The target is a Nocardiopsis protein of peptidase inhibitor family I36.

Target sequence: MSEVMRAAALTLGSAVLATALTSPPAHAQEPAAVEAAACSFYANSPYKSASKTVAARAGSSGCPNNWSFDVYLESSRWWGWARDSHVRWVGSSSRTLSAGCAGTHDHRLRIIGNNGAWTSGKTSSTVTLTC

Starting antibody Fv, numbered sequentially along each chain: VH: QVQLVQSGAEVKKPGSSVKVSCKTSGGTFTDFYINWVRQAPGQGPEWMGRVNLNSGATNYAQKFQGRITITADKSTSTAYMELSSLTSEDTAIYYCARAVDDPDGPYLGYWGQGTLVTVSS VL: QSVLTQPPSASGTPGQRVTISCSGSSSNIGDYDVNWYQHLPGTAPKLLMSSENKPASGVPARFSGSKSGTSASLAISGLRSEDEADYYCASEDDSLGSGVFGGGTKLTVL

Co-folded model of the target and the binder:
């Protein structure tokens, strides 16, 4: 873990302002005694993206590839929540889900993350939309 | 697996009320609804309304608005449907039902055994 | 009366194919999925088909469904005596704001 531009750095152990423009080597990334960046994810409330289309955006950031995410765009139908659209990814990404819609229904977006050891989820605010 | 067990049959007089219970157990629990459907003799099933067992939120069919009250007791996983101002036309078998958790079949796949309500003078 | 119309009865002999229709409108079947339920007297309704053509768990492959426009159809091939039951279609209706069921079709196996 981790490192950082130690600032002024950019100026670098290198010469005056002009020199530093050789690209840095793949240095990777040395660690200091610092905590790793946290994996985070979100699910935003749905909205109408067209007269008969509902959309919503979800994403993850700072997430290693042992995290997988399932995202469901849902509508509240008379019998319960329908899964109108689904996407899955690993690691960090962001996607906009969309689905056709009819009538007036409540809509929500759910994101479920799993890292092999445990599962965590978030649900957007529920919004009522008329298509 | 998922089970829905309803209260027993009732005989009621016109003008009275009935309250039917539906206790749920089993399955993976998340945010789900208990639906109430009735079927009168010689007629098709009729959706009456629903309650979210977790939040208590309800929706009622327009036909029953004003006469129906559906409630939930989250601590016992039980839903209740109360229908007031009964007439002989309310004689029916009353069912509770919920959706399956399977994304391929989200419709009402789990049903209670039914509760016969007979309204007669 | 239901906004979904089914023939009140249907019949066939063992081994035949029978179809049961369900007619609706643009405010229900035209916009929404159709489900089918089988109902044997003295028991609870059983989900038979969802999303027009997806059989529920344990439903034999001889049951199939389809939807076209504002109508749906349930087909039973290789008809058997145990298929004798009431059959209901179901959907959602915009103008009622609720789920709706058809009036039912009593299938008799001769």
């Amino acid at each position: 873990m981790s490192e950082v531009m130690r600032a002024a750095a950019l100026t670098l152990g290198s010469a005056v302002l002009a020199t530093a423009l050789t690209s840095p080597p793949a240095h990777a990334q040395e660690p200091a005694a610092v905590e790793a960046a946290a994996c985070s994810f979100y699910a935003n409330s749905p909205y109408k993206s067209a007269s008969k289309t509902v959309a919503a955006r979800a994403g993850s950031s700072g997430c290693p590839n042992n995290w997988s995410f399932d995202v469901y765009l849902e509508s509240s139908r008379w019998w319960g929540w329908a899964r109108d659209s689904h996407v899955r990814w690993v690691g960090s990404s962001s996607r906009t889900l969309s689905a056709g819609c009819a009538g007036t229904h409540d809509h929500r977006l759910r994101i479920i993350g799993n890292n092999g050891a445990w599962t965590s989820g978030k649900t957007s605010s529920t919004v009522t939309l008329t298509c | 697996q998922v089970q829905l067990v309803q209260s027993g049959a009732e005989v009621k007089k016109p003008g009275s009320s009935v309250k039917v219970s539906c206790k749920t157990s089993g399955g993976t629990f998340t945010d789900f609804y208990i639906n109430w459907v009735r079927q009168a003799p010689g007629q098709g099933p009729e959706w009456m309304g629903r309650v979210n067992l977790n939040s208590g939120a309800t929706n009622y069919a327009q036909k029953f608005q004003g006469r129906i009250t559906i409630t939930a007791d989250k601590s016992t996983s039980t839903a209740y449907m109360e229908l007031s101002s009964l007439t002989s036309e309310d004689t029916a078998i009353y069912y509770c039902a919920r959706a399956v958790d399977d994304p391929d079949g989200p419709y009402l796949g789990y049903w209670g055994q039914g509760t016969l309500v007979t309204v007669s003078s | 009366q239901s906004v979904l119309t089914q023939p009140p009865s249907a019949s066939g002999t063992p081994g035949q194919r029978v179809t049961i229709s369900c007619s609706g409108s643009s405010s229900n079947i035209g916009d929404y999925d159709v489900n089918w339920y089988q109902h044997l007297p003295g028991t609870a309704p059983k989900l038979l088909m969802s999303s027009e053509n997806k059989p529920a768990s344990g439903v034999p492959a001889r049951f199939s469904g389809s939807k076209s426009g504002t109508s749906a159809s349930l087909a039973i091939s290789g008809l058997r005596s145990e298929d004798e039951a009431d059959y209901y279609c179901a959907s959602e209706d915009d103008s009622l704001g609720s789920g709706v069921f058809g009036g039912g079709t009593k299938l008799t196996v001769l």

All structures and binding effects described here are predictions from modeled interfaces, not measurements.

Step 1 introduces heavy-chain P106G in CDR-H3, where the proline rests against target W79. The P106G mutant looks like an improvement in predicted binding over the starting design. Glycine only grazes W79, so the benefit may come from a freer loop backbone rather than from direct contact. This variant becomes the reference, the design on which further mutations are made and judged.

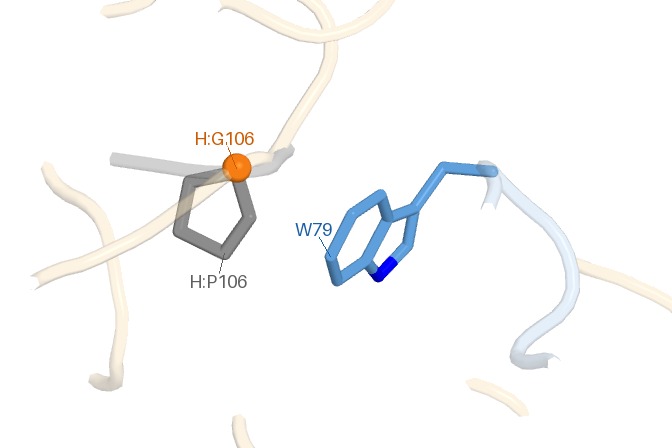
Heavy-chain P106G beside target W79, with the old side chain in gray, the new one in orange and target residues in blue. The close-ups each come from a single predicted structure, whose polar contacts are dashed; the text follows the consensus of the predictions, so the two can differ.

Step 2 makes light-chain Y32D in CDR-L1, replacing a ring that lies against target R77, A102 and H105. For the Y32D variant, the predicted strength of binding shrinks. The aspartate hydrogen-bonds to H105 and light-chain D33 gains a salt bridge to R77, but the ring's packing disappears, as does that of light-chain D31 against A102. Hydrogen bonds from heavy-chain R50 to target S76 and from light-chain E92 to H105 also break. The new polar contacts probably cannot replace a broad aromatic surface, and the tyrosine stays.

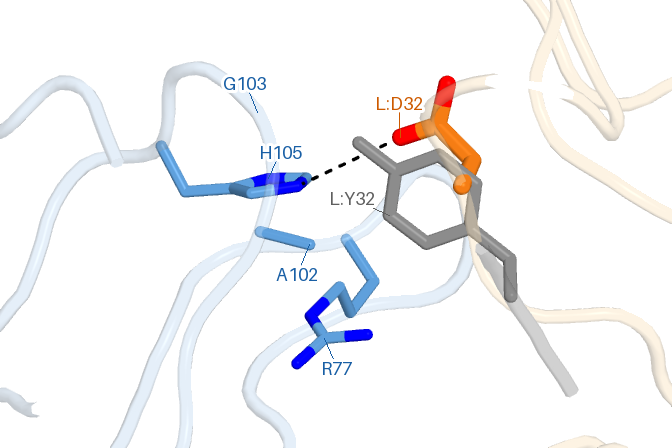
Light-chain Y32D with target R77, A102, G103 and H105.

In step 3, heavy-chain Y107V alters a CDR-H3 residue that contacts target W79. Modeling suggests that, upon Y107V, the binder retains its affinity for the target. Valine still reaches W79, which implies that the aromatic ring offers no net advantage here. The reference is unchanged.

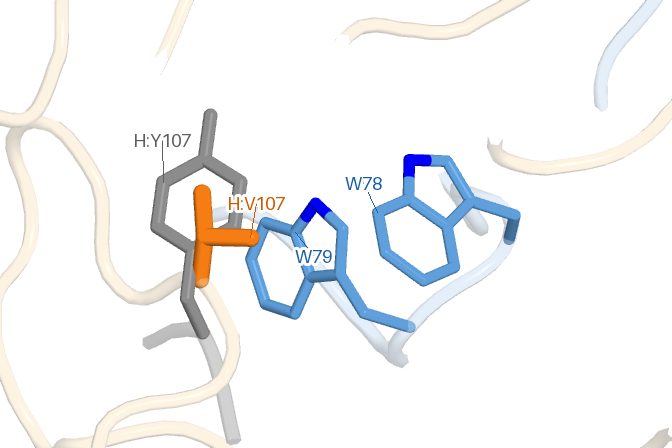
Heavy-chain Y107V with target W78 and W79.

Step 4 applies heavy-chain G105I+G106P in CDR-H3, where G105 has no stable target contact and G106 grazes target W79. In the models, the double mutant looks like a setback. I105 finds no lasting partner, while P106 again rests on W79. Heavy-chain N35 loses its packing against W79, and heavy-chain D101 its salt bridge to target R83. Replacing both glycines plausibly stiffens the loop, consistent with step 1, although the share due to G105I is unknown. Neither mutation is kept.

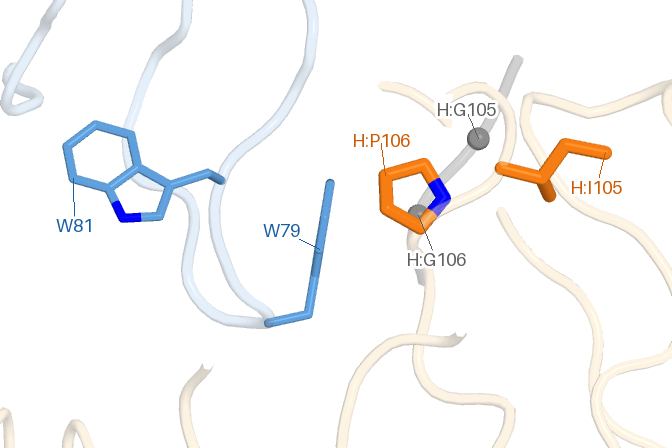
Heavy-chain G105I+G106P with target W79 and W81.

Step 5 tests light-chain S98L at a CDR-L3 serine that only brushes target W78. For this variant, the computed strength of binding persists. Leucine and light-chain A90 now both lie against W78, and heavy-chain Y33 hydrogen-bonds to target S76. These gains may be offset by the loss of heavy-chain N35 packing against target W79 and of the salt bridge from heavy-chain D101 to target R83. The reference keeps its serine.

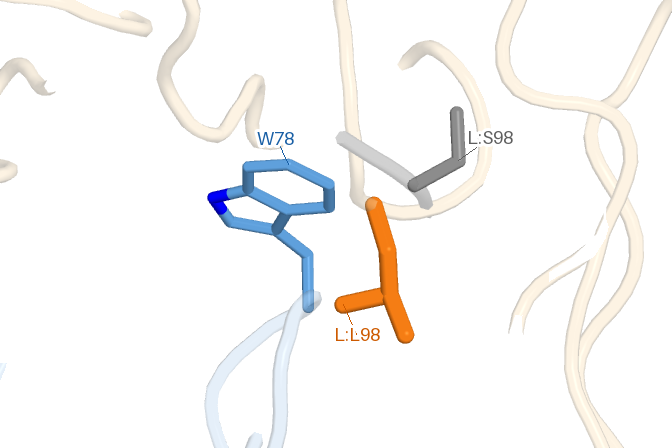
Light-chain S98L with target W78.

Step 6 introduces light-chain E92Y in CDR-L3. The glutamate forms a salt bridge with target R77, lies against target W78 and H105, and hydrogen-bonds to the W78 backbone and to H105. Modeling suggests that, upon E92Y, the binder loses much of its affinity. No reliable binding arrangement emerges, so new contacts cannot be assigned. A bulky neutral ring probably cannot reproduce the carboxylate's polar network, and the mutation is discarded.

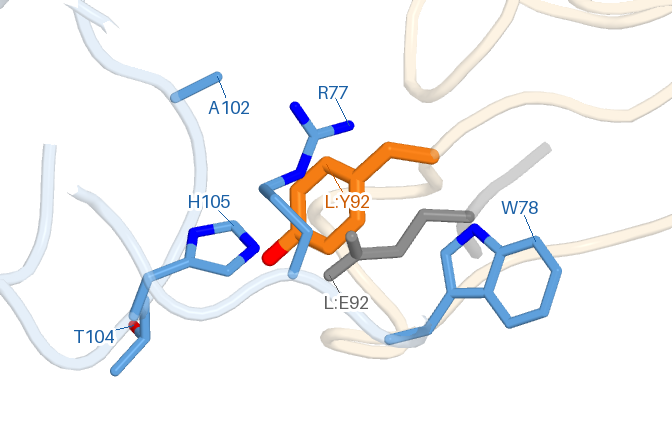
Light-chain E92Y, overlaid on the reference pose, with target R77, W78, A102, T104 and H105.

Step 7, light-chain E92V, replaces the same glutamate at its site against target R77, W78 and H105. The E92V mutant looks like a large step backward in predicted binding. Again the antibody cannot be placed with confidence. Since a small side chain fares like a large one, loss of the carboxylate is a likelier cause than crowding alone. The reference stands.

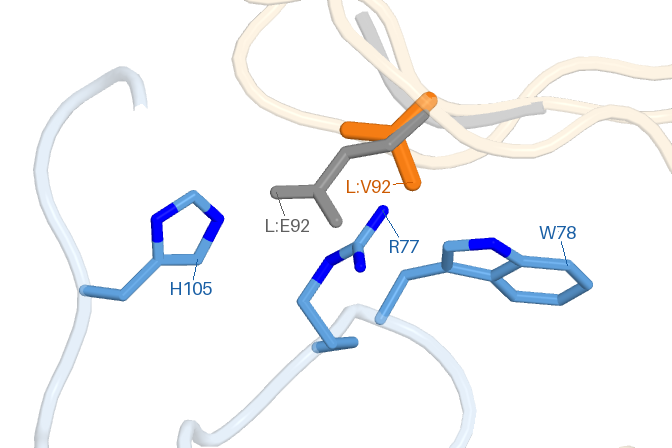
Light-chain E92V, overlaid on the reference pose, with target R77, W78 and H105.

Step 8 makes heavy-chain Y107G, removing the CDR-H3 ring that leans on target W79. For the Y107G variant, the predicted strength of binding grows. Glycine scarcely reaches W79, but light-chain D33 now hydrogen-bonds to that residue and forms a salt bridge with target R77, while heavy-chain Y33 hydrogen-bonds to target S76. Heavy-chain N35 packing against W79 and the bridge from heavy-chain D101 to target R83 are lost. Valine made no clear difference here, so glycine's flexibility or its lack of a side chain may let the interface settle differently. Y107G joins P106G in the reference.

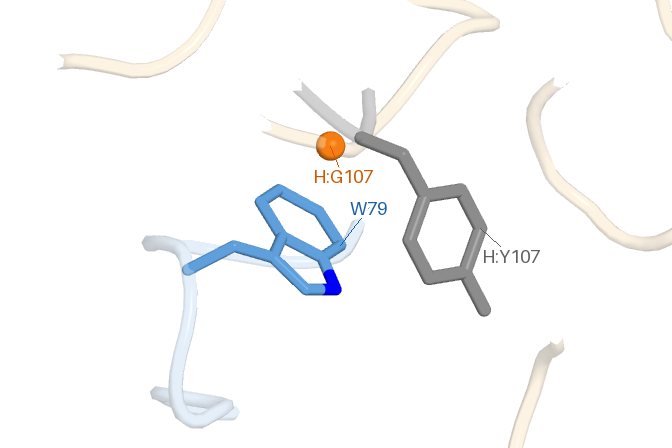
Heavy-chain Y107G with target W79.

In step 9, heavy-chain P103I changes a CDR-H3 proline that sits against target R83. Modeling suggests that the binder keeps about the same affinity. Isoleucine makes only marginal contact with R83, and light-chain D33 loses its links to target R77 and W79. Neither the proline's packing nor those links appear essential. The mutation is not carried forward.

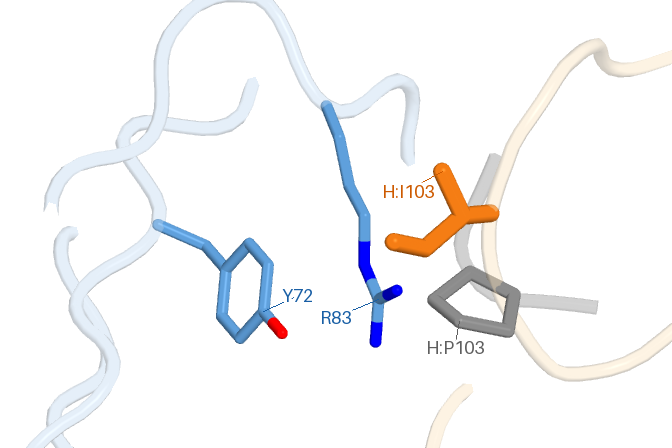
Heavy-chain P103I with target Y72 and R83.

Step 10 combines heavy-chain L108I + light-chain D33T. The CDR-H3 leucine lies against target W78 and W79, and the CDR-L1 aspartate pairs with target R77 and hydrogen-bonds to W79. The double mutant looks weaker in predicted binding. Isoleucine still touches both tryptophans, but threonine has no stable target contact, and light-chain E92 loses its hydrogen bond to the W78 backbone. Altered side-chain branching, the missing charge or both could be responsible, and neither mutation is adopted.

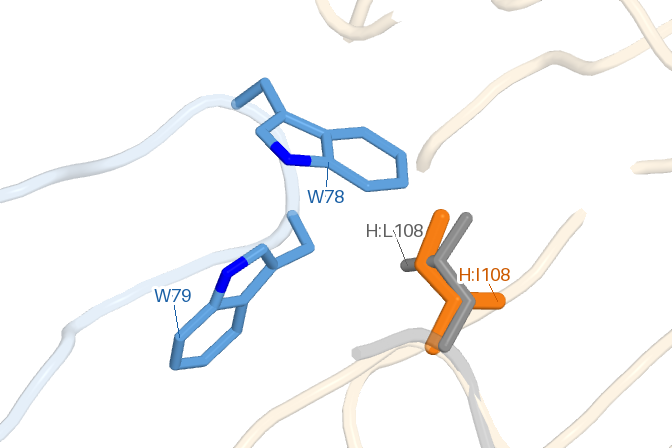
Heavy-chain L108I with target W78 and W79.

Step 11 introduces heavy-chain R50M in CDR-H2, where arginine hydrogen-bonds to target S76 and to the backbone of target R77 and W78. For the R50M variant, the computed strength of binding falls sharply. Methionine rests against W78, but its side chain cannot donate those bonds. Heavy-chain W47 gains a hydrogen bond to the W78 backbone, and heavy-chain N35 gains packing against target W79. However, heavy-chain Y33, light-chain Y32 and light-chain D33 lose hydrogen bonds to target S76, A102 and W79, respectively. Arginine likely holds this target segment in register for both chains, and it is retained.

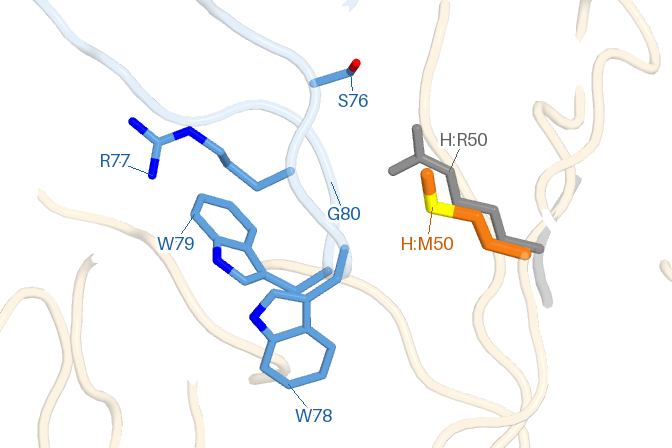
Heavy-chain R50M with target S76, R77, W78, W79 and G80.

Step 12 tests light-chain N35Y at a CDR-L1 position in glancing contact with target W78 and W79. Modeling suggests that, upon N35Y, affinity is essentially preserved. Tyrosine lies against W79 and hydrogen-bonds to it, while light-chain D33 gives up its interactions with target R77 and W79. One set of contacts seems to substitute for another, and the reference is unchanged.

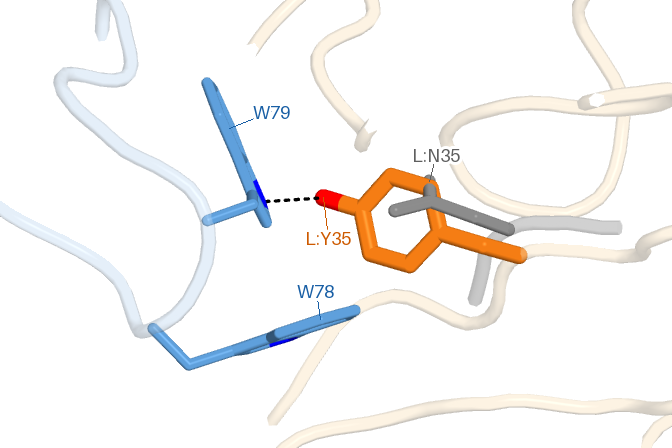
Light-chain N35Y with target W78 and W79.

In step 13, heavy-chain Y33R replaces a CDR-H1 tyrosine that hydrogen-bonds to target S76 and rests on target W81. The Y33R mutant looks neutral in the predictions. Arginine preserves both interactions and also reaches target G80. Heavy-chain D31 and light-chain E92 gain packing against target W81 and R77, respectively, and heavy-chain D101 pairs with target R83, but heavy-chain N35 loses its hydrogen bond to the target W79 backbone. Either large side chain with a polar tip apparently serves here. The reference keeps tyrosine.

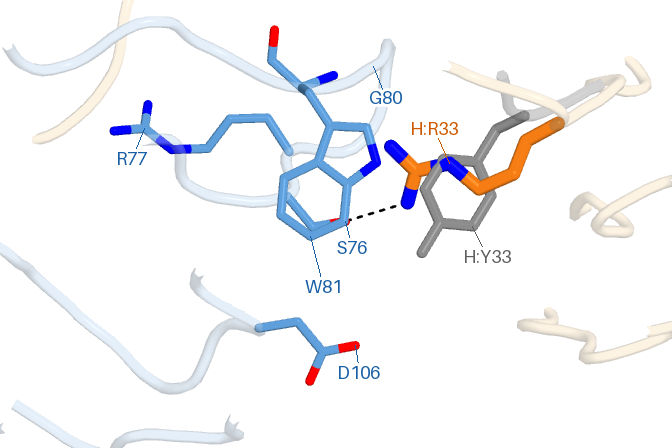
Heavy-chain Y33R with target S76, R77, G80, W81 and D106.

Step 14 makes light-chain E92H. In the current reference, this glutamate lies against target W78 and H105 and hydrogen-bonds to the W78 backbone and to H105. For the E92H variant, the predicted strength of binding drops steeply. The models yield no dependable complex from which to read contacts. Histidine is polar yet fares like tyrosine and valine, suggesting a need for glutamate's particular charge and hydrogen-bond geometry. The mutation is dropped.

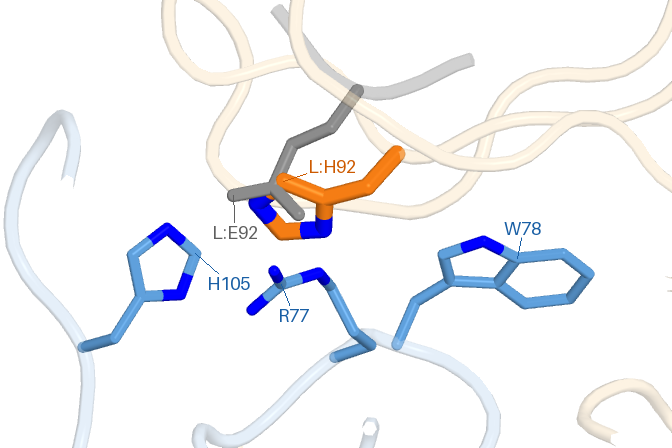
Light-chain E92H with target R77, W78 and H105.

Step 15 applies heavy-chain F29S+N52Y. F29 in CDR-H1 has no persistent target contact, and N52 in CDR-H2 only brushes target W81. Modeling suggests that, upon F29S+N52Y, the binder gains affinity for the target. S29 also lacks a stable contact, whereas Y52 hydrogen-bonds to target R108. Heavy-chain D31 adds a salt bridge to target R110 and heavy-chain Y33 meets target G80, while light-chain D33 releases target R77 and W79. The tyrosine's longer reach may help, but F29S could also reposition CDR-H1, so neither can be credited alone. Both enter the reference.

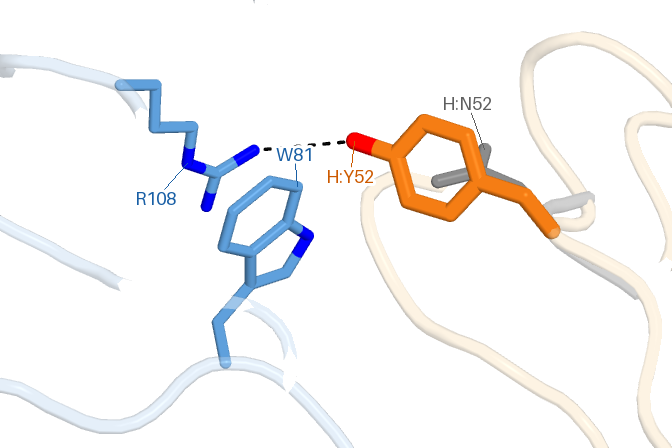
Heavy-chain N52Y with target W81 and R108.

Step 16 introduces heavy-chain D104E at a CDR-H3 position without stable target contact. The D104E mutant looks equivalent to the reference in predicted binding. Glutamate finds no lasting partner either, which probably explains why lengthening the acidic side chain matters little. It is not adopted.

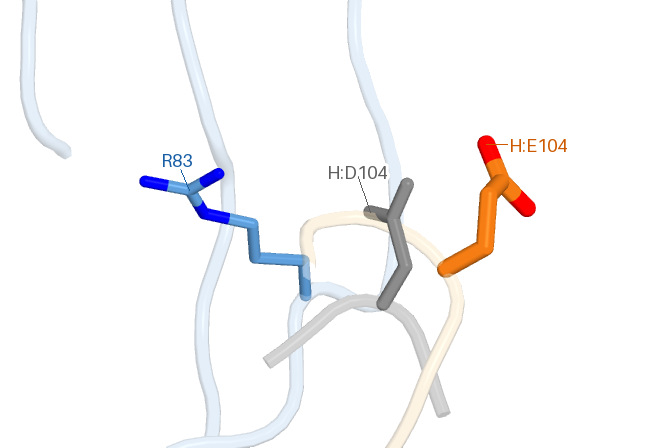
Heavy-chain D104E with target R83.

The best design overall carries heavy-chain F29S+N52Y+P106G+Y107G and an unchanged light chain. It is predicted to bind far better than the starting design, and its interface is modeled with confidence.

Final sequence: VH: QVQLVQSGAEVKKPGSSVKVSCKTSGGTSTDFYINWVRQAPGQGPEWMGRVYLNSGATNYAQKFQGRITITADKSTSTAYMELSSLTSEDTAIYYCARAVDDPDGGGLGYWGQGTLVTVSS VL: QSVLTQPPSASGTPGQRVTISCSGSSSNIGDYDVNWYQHLPGTAPKLLMSSENKPASGVPARFSGSKSGTSASLAISGLRSEDEADYYCASEDDSLGSGVFGGGTKLTVL

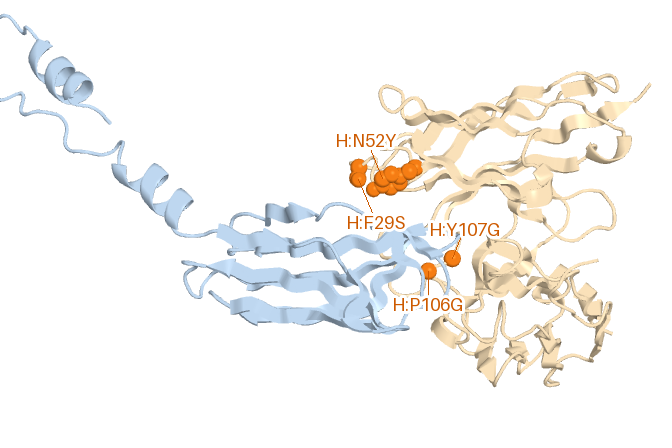
The whole final complex, with the target in pale blue, the binder in pale orange and side chains that differ from the start as orange spheres.

The predictions favor a binder that surrounds target W78 and W79 with nonpolar surface while hydrogen-bonding to the backbone around them. Heavy-chain W47, A99 and L108 and light-chain A90 and F101 supply the packing. The clearest polar requirements are arginine at heavy-chain 50, for target S76 and the R77 and W78 backbone, and glutamate at light-chain 92, for target W78 and H105. Heavy-chain N35 and the backbone of light-chain S91 add hydrogen bonds to the same tryptophan pair.

Around this core, the models favor tyrosine at light-chain 32 against target A102 and H105, and accept tyrosine or arginine at heavy-chain 33 beside target S76 and W81. Nearby target arginines meet acidic or hydrogen-bonding partners: heavy-chain D31 for R108 and R110, heavy-chain D102 for R83, and heavy-chain Y52, tested only alongside F29S, for R108. In CDR-H3, glycine is preferred at heavy-chain 106 and 107, even though it touches the target less. The predictions argue against returning larger residues to those positions, exchanging the light-chain Y32 ring for a short acid and, above all, replacing heavy-chain R50 or light-chain E92. Extra bulk against the tryptophans at light-chain 35 or 98 brings no predicted gain.